# Designing a minibinder against a Streptomyces barstar domain protein

The target is a barstar (barnase inhibitor) domain-containing protein from Streptomyces.

Target sequence: MQTSTHSIRPLSASETVPASAKEILGTRCRTNIDLYAEWASVLGFPAWFGHNWTAFEDCLRTLADGSGPVTIVLRNAALLLEDEGPRELGVFLDILESNAFGLLLLDDSACDLGRLARRVTAAGFSLSALAEG

Starting binder: SRKLTPEERERRVAELMAEFVERNPGPIYEMVKRLFPGASEEEIRERSARYLPRELKIFKRDVEEALA

Here is the predicted structure of the unmutated complex.
């Protein structure tokens, strides 16, 4: 079965991180403000980037238009927006899904990824549906 | 005060969203103007129009949560 390049999914046990992937650290994405800074640094968002979700989406779209598809791996994925409520996580997920951005989720703990899946559900999404792209 | 019925809540959400759209691009325009100080009026209005759909989605989610 061919996996969608637009999926938001765990990296399977048999997969290796692509050499071309941009690595984003979940330890630096616990709040929305921290996430904006980490993504801006790793992906090279412009200096005008205003730290809000709408400007974040604009920068992602601009990057994709200029550079083409980017493979992003999120390490320590269970920490993603862990210090925020379902609203912030939901906005983040809607931005990625609406713009067909994929995200490979890495975490050493299956239990922690299960916790993330429950938070994804609370935000109004389904991790299994996001995994299908 | 009493809780709104599902139908009353839906109507109130629609009213607040219509009000939000009527007030904008105002706040969105000012944000874009600050982000792009050298941009022409047309460029600012174009980007403001581009930002409105996402801002409206976020606003709707916030209003629905507040009225739940």

All structures and effects described here come from computation, and none has been measured at the bench.

1. The first swap in the binder is R50I, and computed binding goes down sharply. Arg50, on the binder's second helix, forms a salt bridge with the target's Asp58. Isoleucine has no charge to offer that carboxylate, which may be why the variant finds no reliable docking position.

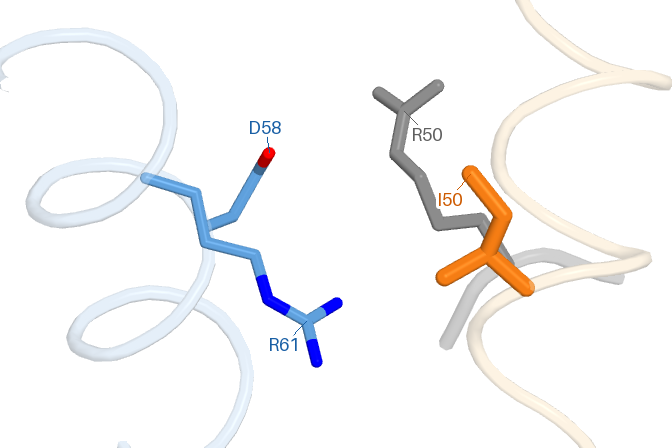
R50I overlaid on the earlier pose near target Asp58 and Arg61, with the old side chain gray, the new one orange and target residues blue. The close-ups each come from a single predicted structure, whose polar contacts are dashed; a bond that most other predictions lack is treated as absent in the text.

2. D62M is predicted to be very harmful. The binder's Asp62 pairs with the target's Arg87, and with neutral methionine in its place, no convincing complex emerges. The charge pairing probably helps hold this end of the helix.

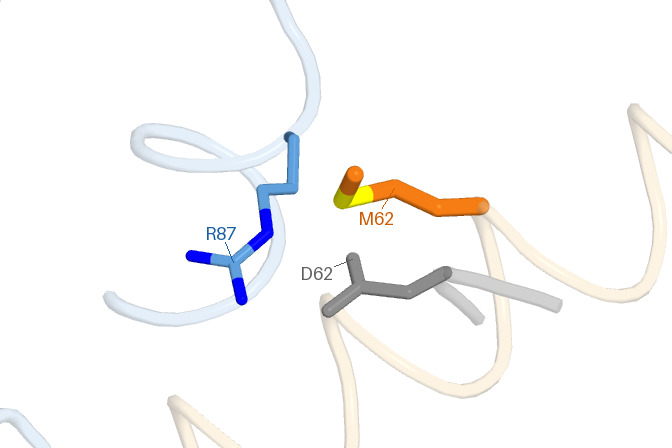
D62M overlaid on the earlier pose beside target Arg87.

3. Together, F36Y, R54Y and K57P are computed to be highly unfavorable. In the incumbent (the best design so far), the loop residue Phe36 rests against target Trp48, Arg54 forms salt bridges with target Glu57 and Asp94, and Lys57 also pairs with Asp94. The variant has no dependable pose. Losing positive charge and putting proline in a helix are both plausible causes.

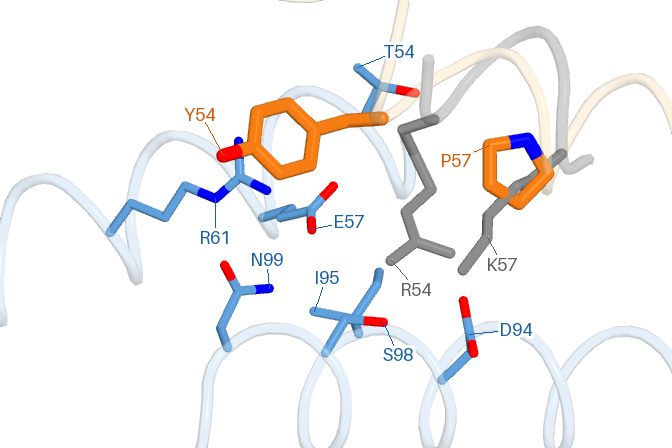
R54Y and K57P overlaid on the earlier pose near target Thr54, Glu57, Asp94 and Ile95.

4. With F36M, Y51N and R54Y, computed binding drops steeply, and the binder cannot be placed with confidence. The original Tyr51 lies against target Thr54 and Asp58 and hydrogen-bonds to the latter, a reach asparagine probably lacks. Arg54's charge and Phe36's ring go too, so no single swap can be blamed.

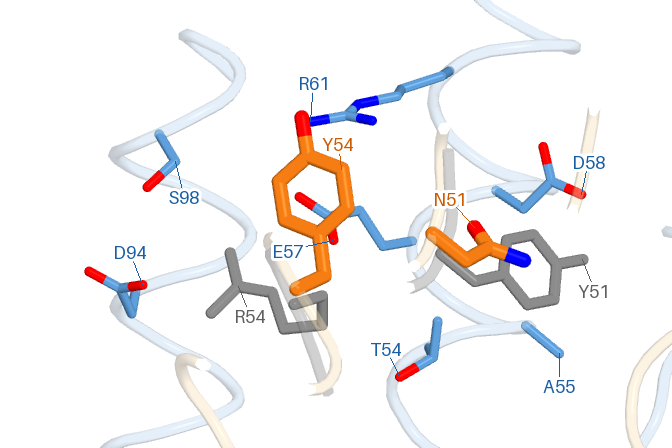
R54Y and Y51N overlaid on the earlier pose near target Thr54, Glu57, Asp58 and Asp94.

5. Pairing F36R with K57R is predicted to do serious harm, leaving no trustworthy pose. Arginine at 57 keeps the charge that suits target Asp94, so suspicion falls more on the loop's aromatic ring giving way to a charged group beside target Trp48. The two effects are not separated, though.

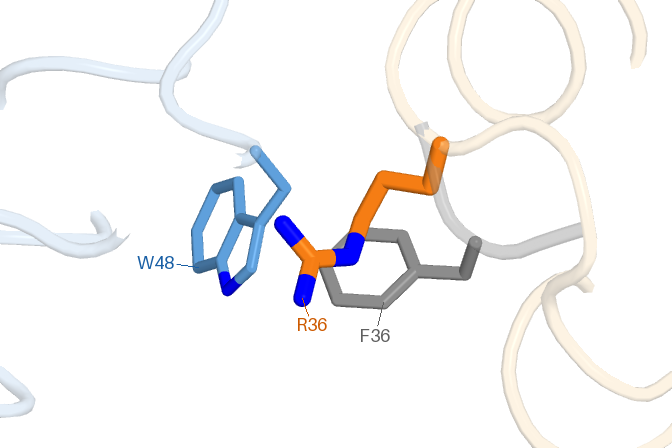
F36R overlaid on the earlier pose beside target Trp48.

6. R61W makes computed binding go up. The binder's Arg61 hydrogen-bonds to the backbone of target Pro86 and Ala123 and leans on Arg87. Tryptophan gives up those bonds but keeps the contact with Arg87. A broad, neutral ring may be a better neighbor for that arginine than another positive charge. This variant becomes the incumbent.

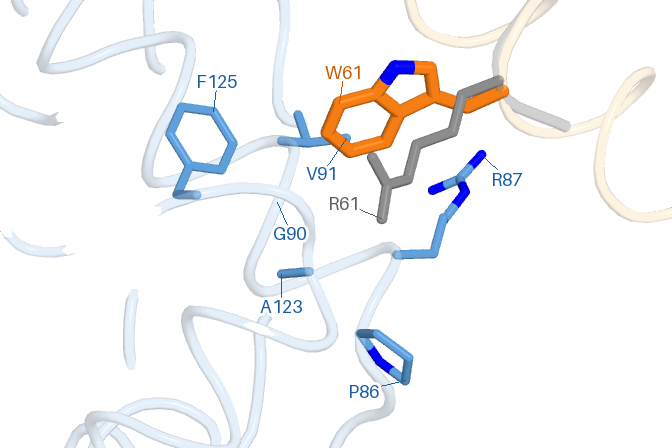
R61W among target Pro86, Arg87, Val91 and Ala123.

7. The combination of E7A, K33R and W61R is computed to be strongly unfavorable. Glu7 and Lys33, on the binder's first helix, have no lasting contact with the target, while Trp61 lies against target Arg87. Removing the ring likely costs something, but cannot fully explain why docking becomes uncertain, since the starting design docks with arginine there.

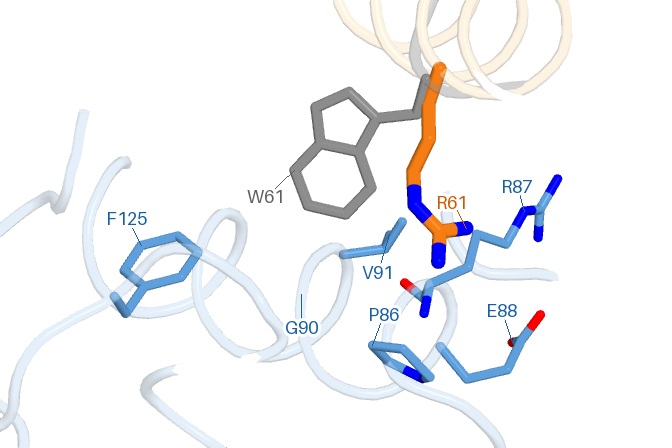
W61R overlaid on the earlier pose near target Pro86, Arg87 and Val91.

8. D62L sends computed binding far down, again without a credible pose. Like methionine in step 2, leucine cannot replace the salt bridge to target Arg87. Two differently shaped hydrophobic residues faring alike suggests that the negative charge is what matters.

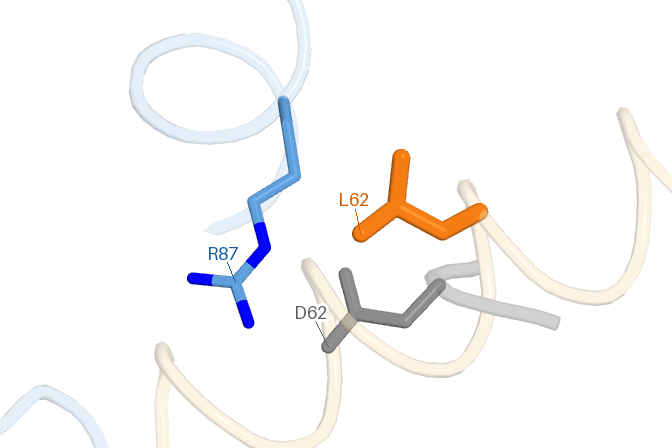
D62L overlaid on the earlier pose beside target Arg87.

9. R2P, R45E and I58M are jointly predicted to be helpful. Binder positions 2 and 45 make no consistent target contact before or after. Ile58 touches target Val91, whereas the longer, more flexible Met58 also reaches Trp53 and Arg87. Fuller packing is a likely source of the gain, though methionine is not tested alone. All three swaps join the incumbent.

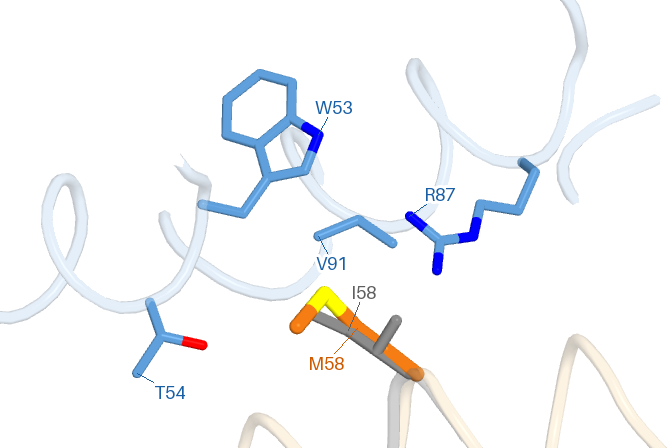
I58M among target Trp53, Thr54, Arg87 and Val91.

10. Computed binding falls a long way with R47Y, and no firm pose remains. The binder's Arg47 shares target Asp58 with Arg50. Tyrosine can donate a hydrogen bond but cannot form a salt bridge, so this aspartate appears to need both arginines.

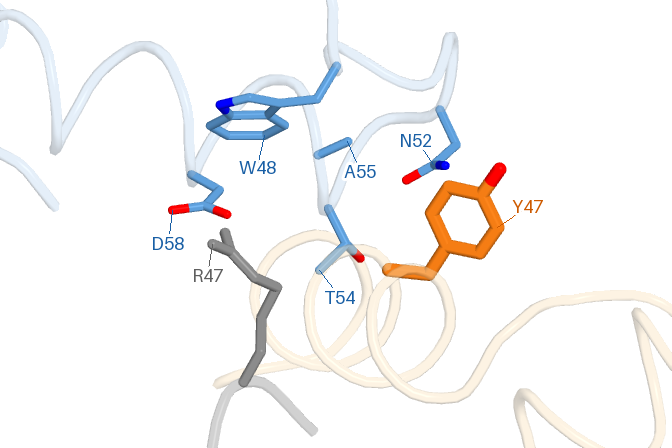
R47Y overlaid on the earlier pose near target Trp48, Thr54 and Asp58.

11. Y51W, E55N and W61V together are predicted to be very harmful. The binder docks differently, with Trp51 against target Val91 instead of Tyr51's partners, Thr54 and Asp58. Asn55 loses Glu55's hydrogen bond and packing with target Thr54. Val61 makes no stable contact, whereas the incumbent's Trp61 now covers target Pro86, Arg87 and Ala123. Any of these losses could contribute.

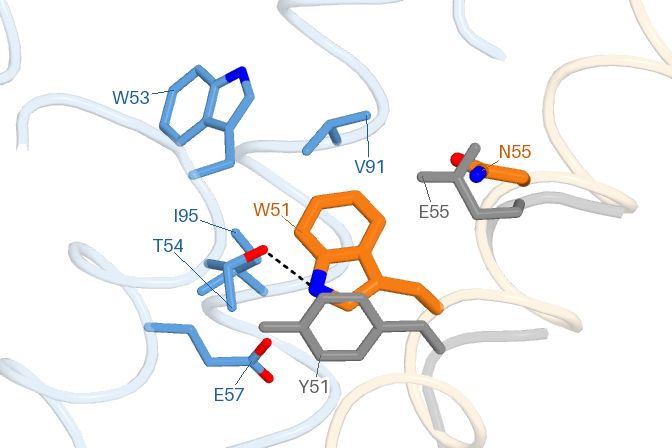
Y51W and E55N, with the old binder overlaid on the new pose, near target Trp53, Thr54 and Val91.

12. F36L with W61F is computed to be markedly unfavorable. Leu36 still meets target Trp48, but Phe61 keeps only Arg87, losing Pro86 and Ala123. Elsewhere, binder Arg47 gains packing against target Trp48 and Asp58, and binder Arg50 nears the like-charged target Arg61. The smaller ring may cover too little surface, although the leucine could share the blame.

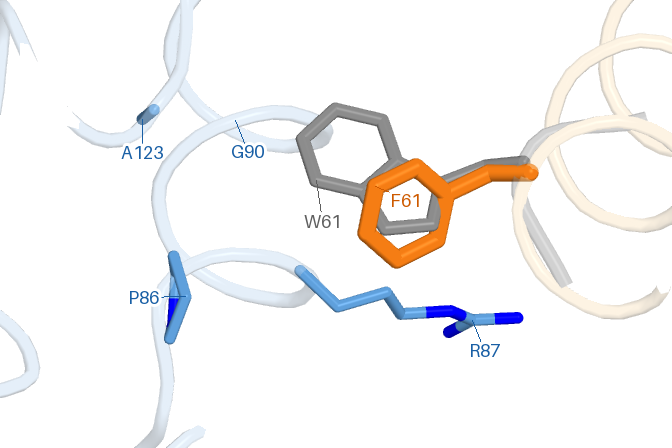
W61F near target Pro86, Arg87 and Ala123.

13. Under F36Y, R47I and M58K, computed binding goes down heavily and the binder has no settled placement. Isoleucine removes a salt bridge to target Asp58, while lysine brings a positive charge to where Met58 nestles among target Trp53, Arg87 and Val91. Either looks costly, so little can be concluded about tyrosine beside target Trp48.

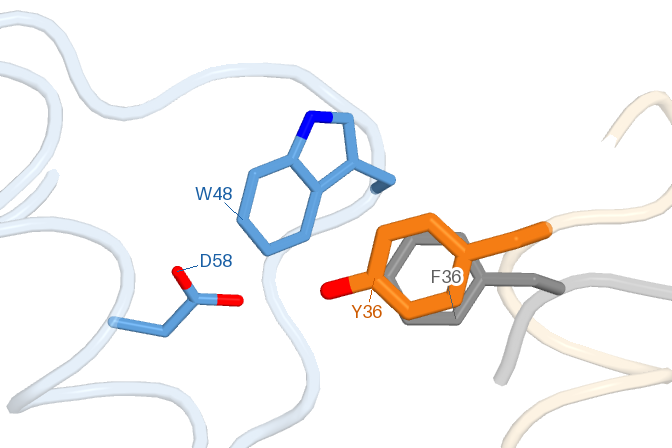
F36Y overlaid on the earlier pose near target Trp48 and Asp58.

14. On its own, F36P is predicted to be severely harmful. Proline still touches target Trp48, as phenylalanine does, so the contacts do not explain the result. Its constrained backbone may distort the binder's loop.

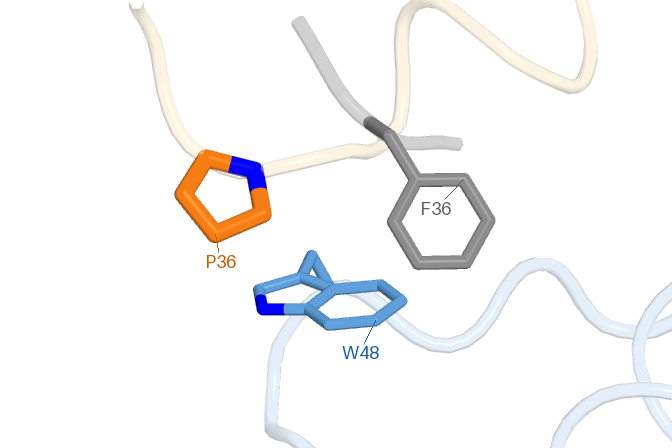
F36P beside target Trp48, with the old binder overlaid on the new pose.

15. F36A is computed to be unfavorable, though less so than proline. The small Ala36 loses hold of target Trp48, and binder Arg47 also loses its salt bridge to target Asp58. Phenylalanine may therefore both supply a contact and help position the neighboring helix.

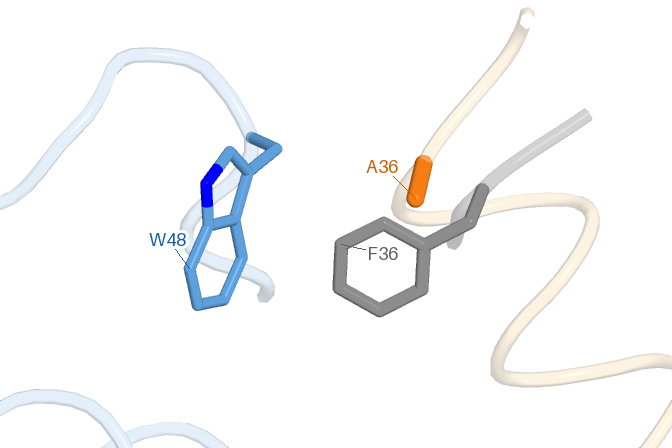
F36A beside target Trp48.

16. With K33R and P53L, computed binding goes up. Neither binder position touches the target consistently, before or after. Elsewhere, binder Arg47 gains a hydrogen bond to target Thr62, and binder Arg50 packs against target Arg61 despite their like charges. Glu55 stops packing on target Thr54 but keeps its hydrogen bond. Replacing proline may steady the second helix, though neither swap is isolated. Both are kept.

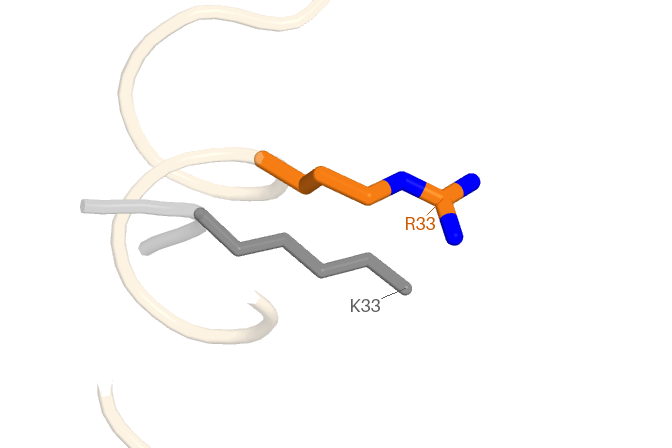
K33R, with the old binder overlaid on the new pose and no target residue close enough to draw.

The best design overall comes from step 16 and carries R2P, K33R, R45E, P53L, I58M and R61W. Its modelled interface is confident, and its predicted binding is far better than the starting binder's.

Final binder: SPKLTPEERERRVAELMAEFVERNPGPIYEMVRRLFPGASEEEIEERSARYLLRELKMFKWDVEEALA

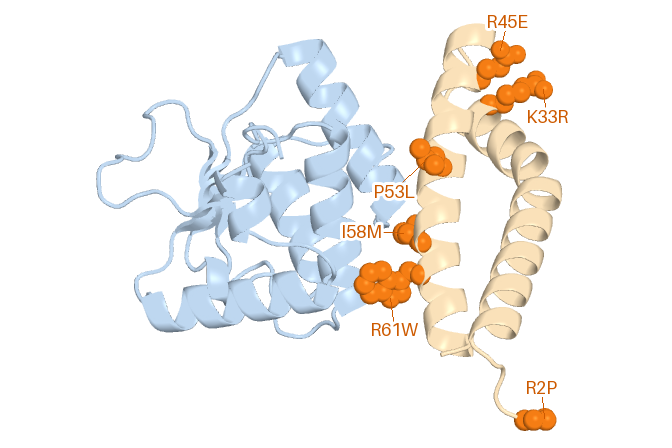
The final complex, with the target pale blue, the binder pale orange and side chains that differ from the start as orange spheres.

Against this target, the predictions favor a helix that matches the charges along its path. Single swaps support arginines at binder positions 47 and 50 for target Asp58, and aspartate at 62 for target Arg87. Binder Arg54 and Lys57 serve the acidic patch of target Glu57 and Asp94, while binder Tyr51 and Glu55 hydrogen-bond to target Asp58 and Thr54, respectively. These four are only changed in groups, so their individual importance is less certain.

For packing, the predictions favor tryptophan at binder position 61 over target Pro86, Arg87 and Ala123, and phenylalanine at 36 against target Trp48. Methionine at 58 appears to suit the patch around target Trp53 and Val91. The changes to avoid are trading salt bridges for neutral side chains, putting proline or alanine at 36, and probably shrinking the ring at 61, charging position 58 or placing proline within the binding helix.